# Mutating a nanobody against glutathione S-transferase

Our target was a protein from Actinomycetes annotated as a glutathione S-transferase. The site consisted mostly of loops, together with a short helix and a few strand residues.

The target sequence: MILHICPRDAWDPSAASYEGDTLATEGFIHCSPPDWVHVPATARFRGRTDLLVLEIDPALVDVPVVWEDGVPPSPDGRQFPHIYGPLPVSAVMTVSPYPPREDGSFPPLG

The starting nanobody: QVQLQESGGGLVQPGGSLRLSCAASGFTFSDYFMYWVRQAPEKGLEWVSTIQPDGTRTYYKESVKGRFTVSRDNAKNTLYLQMNSLKPEDAAQYYCATNLKDSSGPLEFYRGQGTQVTVSS

Co-folded model of the target and the binder:
């Protein structure tokens, strides 16, 4: 299971696929393993109260899922899953709110 | 230096066809995913199509599926986009793009100067 974070208003469960905001500007959809998603969540979305977590079954993703360095690279060499194309909505198993803590950081999920 | 040069844009009537080309240099073209993205006036950048390094798998934005075909010629370092049944909403500056990484650096997004596609009645 790999996770993607998006604003609530970017998610349309009736669509065939999800592109996010980075497919056009970076070439892929950013994902995280469950035990590390809070790090990019806090770095990119500190304090946001409108976020969703999409739980994705990579076996159902029909575009390449590539494990590689993050953007920016992690100092410890940790790799992140990147989806190189539109994410099928049918590959999203669970959609949950992801609220921040009172200091704006996000709690671990894994 | 990484260079991407798009060509083949122009003016066409609705229902017409254009074929875009992108000449690539400065990297091992056959190792990388290639993309077409486009930008209409006063709009953000929109993903159009992706093709795998070996050319065996292609992916399309739903609104262009069945009308556009992405392909690559790895021997010529060239990416193509065949656009058929063009509609006014396809009018945009079209860019070819890729992500490149040196052995220890971050992924960097590169795109060319673009080529203009205009669809008018």
């Amino acid at each position: 299971m790999i996770l993607h974070i998006c604003p609530r208003d970017a998610w349309d469960p009736s669509a065939a696929s999800y592109e996010g905001d980075t497919l056009a500007t970076e070439g892929f959809i950013h994902c995280s393993p469950p035990d590390w998603v809070h790090v990019p969540a806090t770095a990119r979305f500190r304090g946001r109260t409108d976020l969703l977590v999409l739980e994705i079954d990579p076996a159902l993703v029909d575009v390449p899922v590539v494990w590689e360095d993050g953007v920016p690279p992690s100092p410890d060499g940790r790799q992140f899953p990147h989806i190189y194309g539109p994410l099928p909505v049918s590959a999203v198993m669970t959609v949950s709110p992801y609220p921040p803590r009172e200091d704006g950081s996000f709690p671990p999920l894994g | 230096q990484v260079q991407l040069q798009e060509s083949g844009g122009g003016l066409v009537q609705p229902g017409g066809s254009l074929r875009l080309s992108c000449a690539a240099s400065g990297f091992t073209f056959s190792d990388y995913f290639m993309y077409w993205v486009r930008q209409a006036p006063e709009k953000g950048l929109e993903w159009v199509s992706t093709i795998q390094p070996d050319g065996t798998r292609t992916y399309y934005k739903e609104s262009v599926k069945g009308r556009f075909t992405v392909s690559r010629d790895n021997a010529k370092n060239t990416l193509y986009l065949q656009m058929n049944s063009l509609k006014p909403e396809d009018a945009a500056q079209y860019y070819c793009a890729t992500n490149l990484k040196d052995s220890s650096g971050p992924l960097e997004f590169y795109r060319g100067q673009g080529t203009q596609v205009t669809v008018s009645s």

Every structure and binding effect here was computed rather than measured, and any could be mistaken. Residues are numbered sequentially along each chain, not by an antibody scheme.

Let's get our bearings. At the start, the nanobody's CDR1 and CDR2 loops lay around target Pro64 and Tyr84, while its framework covered target Glu19, Leu23, Ala24 and Pro86. CDR3 reached from target Thr25, Glu26 and Phe28 across to Glu68, Asp69 and Pro73.

## Mutant 1

Together, Phe33→Met in CDR1 with Asn99→Tyr and Leu107→Arg in CDR3 were predicted to diminish binding sharply. Phe33 had rested on target Pro64, Val66 and Tyr84, Asn99 had hydrogen-bonded to the target's Glu26 backbone, and Leu107 had touched target Phe28 and Glu68. The mutant could not be placed reliably, so we cannot say which contact mattered. The start remained the running best.

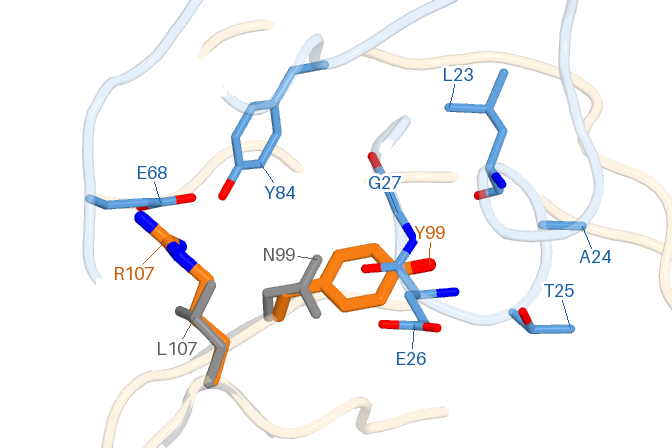
Leu107→Arg and Asn99→Tyr overlaid on the earlier pose near target Glu26, Glu68 and Tyr84, with old side chains gray, new ones orange and target residues blue. Only one of the repeated predictions is pictured each time, with dashes for its possible hydrogen bonds; the text goes by what most predictions agree on, which may be fewer bonds.

## Mutant 2

With Ser30→Asn and Phe33→Ile in CDR1, plus Asn99→Tyr, predicted binding was much weaker. Ser30 had no lasting contact to lose, which casts suspicion on the other two mutations, but no dependable pose emerged to settle the matter. None was kept.

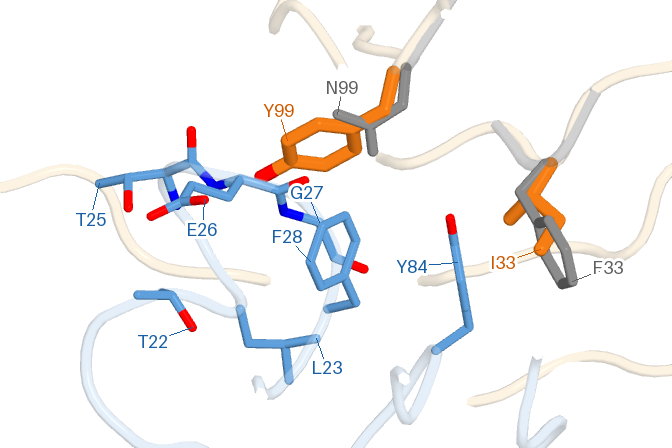
Phe33→Ile and Asn99→Tyr overlaid on the earlier pose near target Glu26, Phe28 and Tyr84.

## Mutant 3

Gln52→Met, in CDR2, was predicted to boost binding. Both side chains lay against target Pro64, so the partner stayed the same. A proline ring offers a nonpolar surface, which probably suited methionine better than glutamine's polar amide. This became the running best.

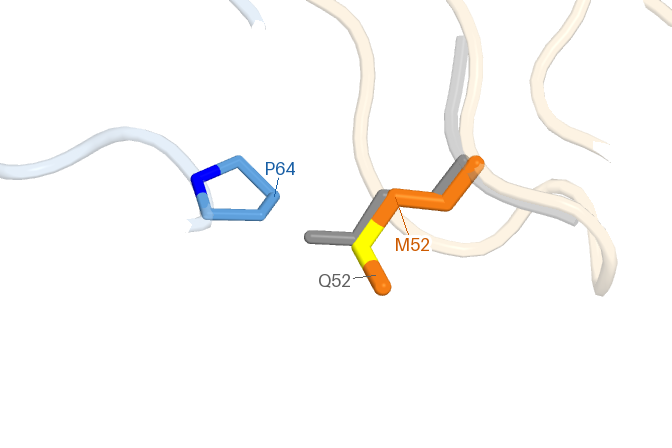
Gln52→Met beside target Pro64.

## Mutant 4

Tyr35→Gln, in CDR1, left predicted binding about the same. The tyrosine had leaned on target Gly27 and Tyr84; glutamine kept only Gly27, adding a hydrogen bond to its backbone. Meanwhile, binder Asn99 reached target Tyr84 and binder Leu107 reached target Val71, perhaps offsetting the missing ring. The running best kept Tyr35.

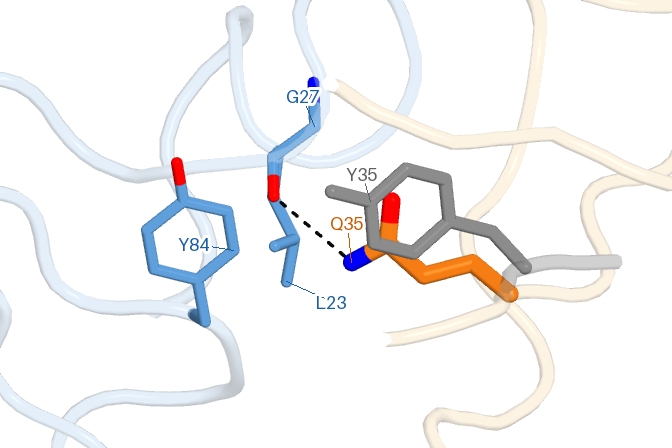
Tyr35→Gln with target Leu23, Gly27 and Tyr84.

## Mutant 5

The combination of Phe33→Ile, Asn99→Phe and Phe109→Gln was strongly disfavored by the calculation. In CDR3, it removed the amide that bonded to target Glu26 and the ring that covered target Thr25 and Glu26. Either loss could have hurt, but there was no trustworthy pose to inspect, and the mutant was dropped.

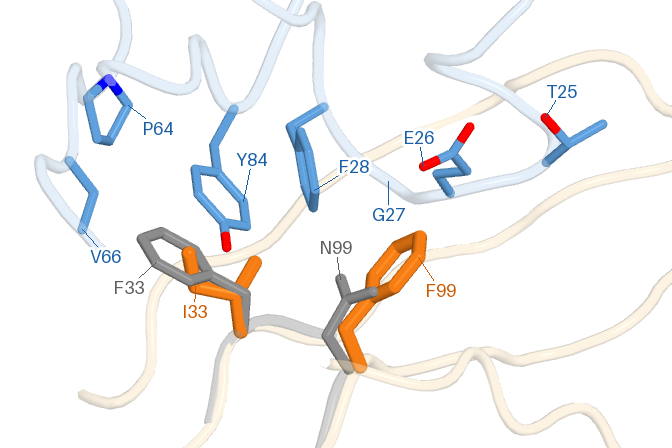
Phe33→Ile and Asn99→Phe overlaid on the earlier pose near target Glu26, Pro64 and Tyr84.

## Mutant 6

Thr50→Trp, in CDR2, was computed to be highly unfavorable. Threonine had only grazed target Tyr84, and with tryptophan no convincing complex formed in the model. Presumably the large indole did not fit: a light contact need not mean spare room. Thr50 stayed.

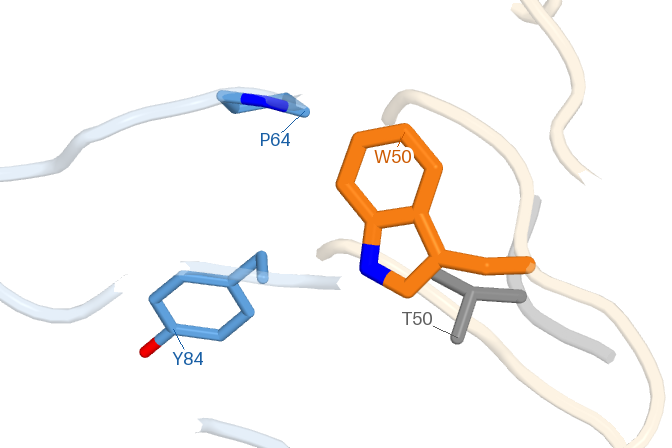
Thr50→Trp near target Pro64 and Tyr84.

## Mutant 7

For Phe33→Ile and Tyr35→Asn in CDR1, with Arg57→Ala in CDR2, the predicted effect was large and positive. Ile33 kept target Pro64 and Tyr84 but let go of Val66. Neither Asn35 nor Ala57 held a steady contact, so Tyr35's packing and Arg57's hydrogen bond to the target's Asp62 backbone were gone.

Now consider the neighbors. Binder Tyr59 took over that hydrogen bond and traded target Pro64 for Pro86, while binder Asn99 gained target Tyr84. Smaller side chains may have let the surfaces settle together, though no single mutation can take the credit. All three joined Met52 in the running best.

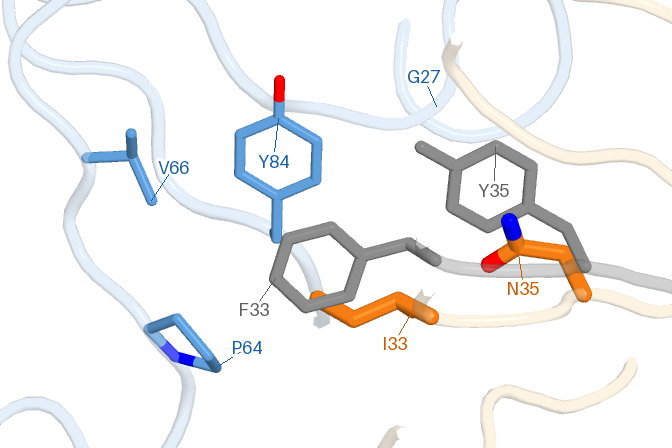
Phe33→Ile and Tyr35→Asn with target Gly27, Pro64, Val66 and Tyr84.

## Mutant 8

Thr50→His and Tyr59→Arg in CDR2, along with Leu107→Met, gave weaker predicted binding. The nanobody adopted a different pose. His50 brushed target Glu26 through Phe28 and Tyr84, while Arg59 left the target's Asp62 region to meet Phe28, form a salt bridge with Glu68 and hydrogen-bond to Tyr84. Position 107 moved from target Phe28 and Val71 to Glu19, Leu23, Ala24 and Pro86. The new contacts apparently did not repay the old, and the running best stood.

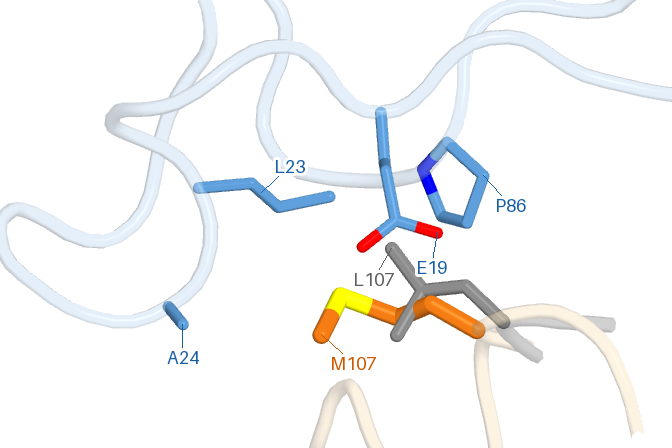
Leu107→Met near target Glu19, Leu23, Ala24 and Pro86, with the old binder overlaid on the new pose.

## Mutant 9

Phe109→Thr was predicted to diminish binding greatly. The ring had spanned target Thr25, Glu26 and Gly27, whereas threonine reached only Glu26, hydrogen-bonding to its backbone. Among other shifts, binder Arg111 bonded to the target's Thr25 backbone and binder Trp47 lost target Glu19. Extra hydrogen bonds seemed a poor exchange for broad packing, and Phe109 was retained.

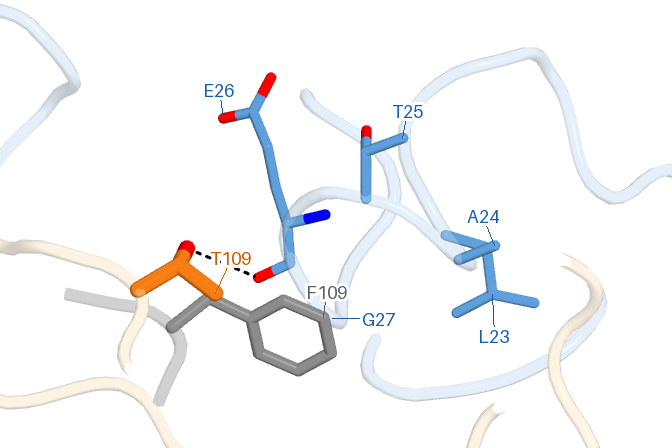
Phe109→Thr against target Thr25, Glu26 and Gly27.

## Mutant 10

Met52→Leu was computed to be roughly neutral. Leucine sat on target Pro64 just as methionine had, and binder Asn99 picked up target Phe28. This suggests that nonpolar character mattered more here than exact shape. Met52 stayed.

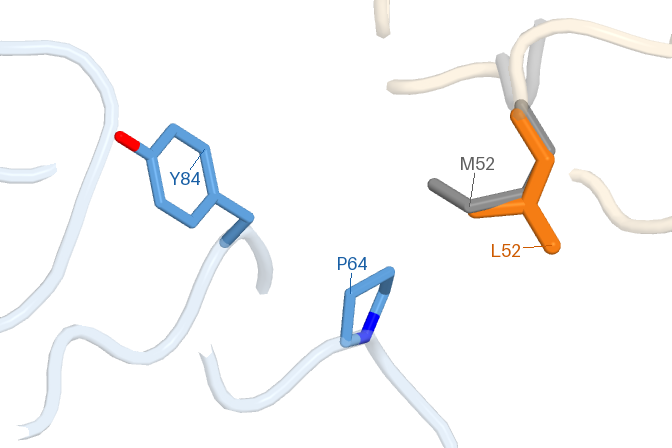
Met52→Leu with target Pro64 and Tyr84.

## Mutant 11

Asn99→Tyr, this time alone, was heavily disfavored by the calculation. Asparagine had bonded to the target's Glu26 backbone and nestled against its Tyr84; tyrosine yielded no reliable pose and was rejected. The ring was probably too bulky to reproduce that arrangement, which could also account for mutants 1 and 2.

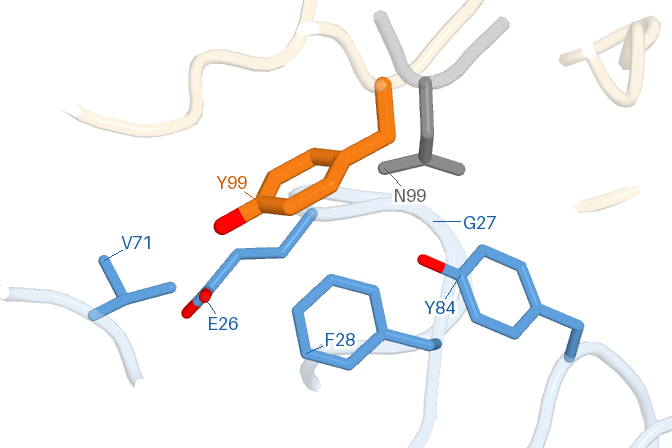
Asn99→Tyr among target Glu26, Phe28 and Tyr84.

## Mutant 12

With Phe109→Glu, predicted binding was far weaker. Contact again shrank from target Thr25, Glu26 and Gly27 to Glu26 alone. Placing one acid beside another may have added repulsion, but lost coverage is the explanation that also fits threonine. The running best was unchanged.

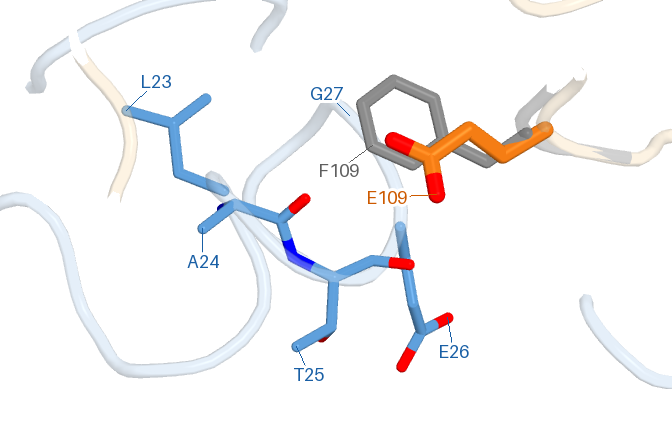
Phe109→Glu against target Thr25, Glu26 and Gly27.

## Mutant 13

Asn99→Leu had a strongly negative predicted effect. Leucine touched target Phe28 and Tyr84 but could not hydrogen-bond to the Glu26 backbone, and binder Leu107 lost target Phe28. Notice that leucine is close to asparagine in size, so the polar amide itself probably mattered. Asn99 remained.

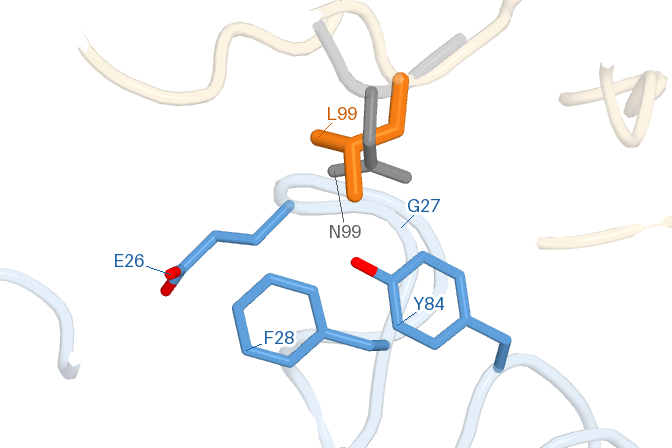
Asn99→Leu among target Glu26, Phe28 and Tyr84.

## Mutant 14

Thr50→Ile was computed to be unfavorable and was set aside. Where threonine had skimmed target Tyr84, isoleucine skimmed Gly85 and Pro86 as well. These faint contacts do not explain the loss, although every replacement tried here was larger than threonine.

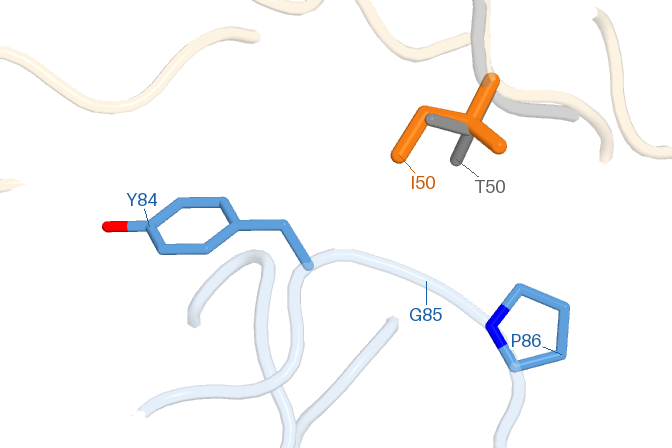
Thr50→Ile near target Tyr84, Gly85 and Pro86.

## Mutant 15

Three CDR3 mutations, Asn99→Tyr, Leu107→Val and Phe109→Met, were together predicted to diminish binding severely. The pose shifted, with Tyr99 lying along target Ala24 through Gly27 and bonding to the backbone of Ala24 instead of Glu26. Val107 exchanged target Val71 for Glu26, Met109 kept only target Thr25, and binder Lys101 lost its salt bridge to target Asp69. The loop appeared to have been displaced, and nothing was carried forward.

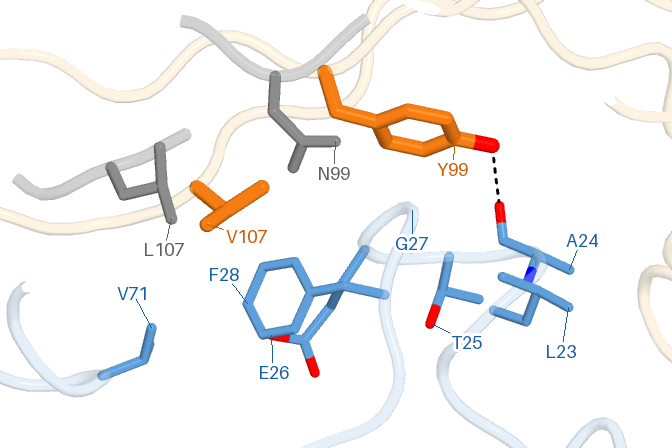
Asn99→Tyr and Leu107→Val with target Ala24, Glu26, Phe28 and Val71.

## Mutant 16

Tyr59→Val made little difference to predicted binding. Valine held on to target Pro86 while giving up Val63 and the hydrogen bond to the Asp62 backbone, so those two contacts seemed dispensable. The running best kept its tyrosine.

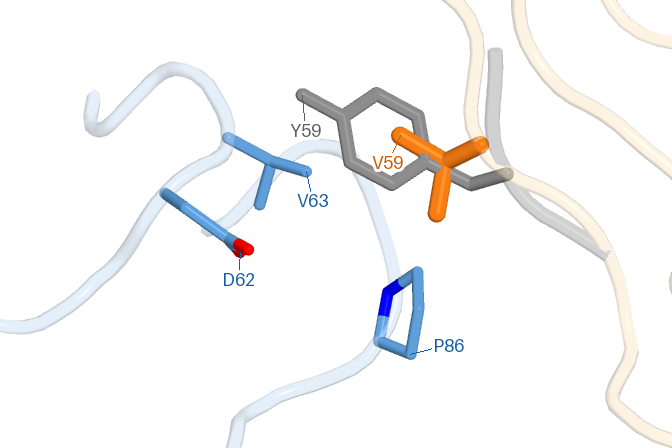
Tyr59→Val with target Asp62, Val63 and Pro86.

## Mutant 17

Leu107→Pro was favored by the calculation and became the running best. Proline preserved the contacts with target Phe28 and Val71 and added Glu68. Binder Lys101 switched its salt bridge from target Asp69 to Glu68, and binder Phe109 gained target Ala24. Because proline restricts the backbone, it may have held CDR3 in a better-fitting shape.

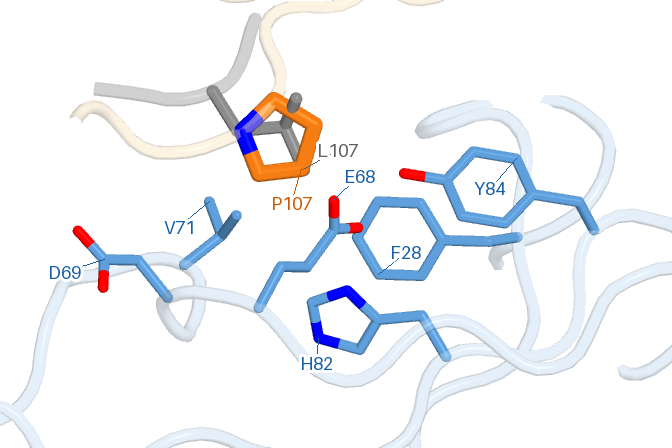
Leu107→Pro among target Phe28, Glu68 and Val71.

## What this target wants from a binder

The best design overall was mutant 17, carrying Phe33→Ile, Tyr35→Asn, Gln52→Met, Arg57→Ala and Leu107→Pro. Its predicted binding was far stronger than the start's, and its interface was modelled with confidence.

Its sequence: QVQLQESGGGLVQPGGSLRLSCAASGFTFSDYIMNWVRQAPEKGLEWVSTIMPDGTATYYKESVKGRFTVSRDNAKNTLYLQMNSLKPEDAAQYYCATNLKDSSGPPEFYRGQGTQVTVSS

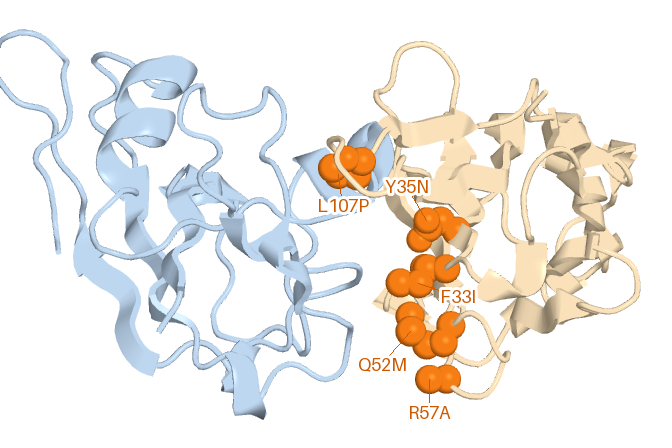
The final complex, with the target pale blue, the binder pale orange and side chains that differ from the start as orange spheres.

So what should we take away? Above all, the predictions favored two CDR3 residues: Asn99, whose compact amide bonded to the target's Glu26 backbone, and Phe109, whose ring covered target Ala24 through Gly27. They also favored proline at binder position 107, against target Phe28, Glu68 and Val71, and a nonpolar methionine or leucine at 52, against target Pro64.

Smaller residues at binder positions 33, 35 and 57 were favored as a group, while 59 accepted tyrosine or valine. The framework's Val37, Leu45 and Trp47 lay against the target helix, and binder Lys61 and Lys101 paired with target Glu19 and Glu68, though none of these was mutated.

The predictions argued against enlarging binder Thr50, putting a greasy or aromatic residue at 99, or exchanging the ring at 109 for a smaller polar or acidic side chain.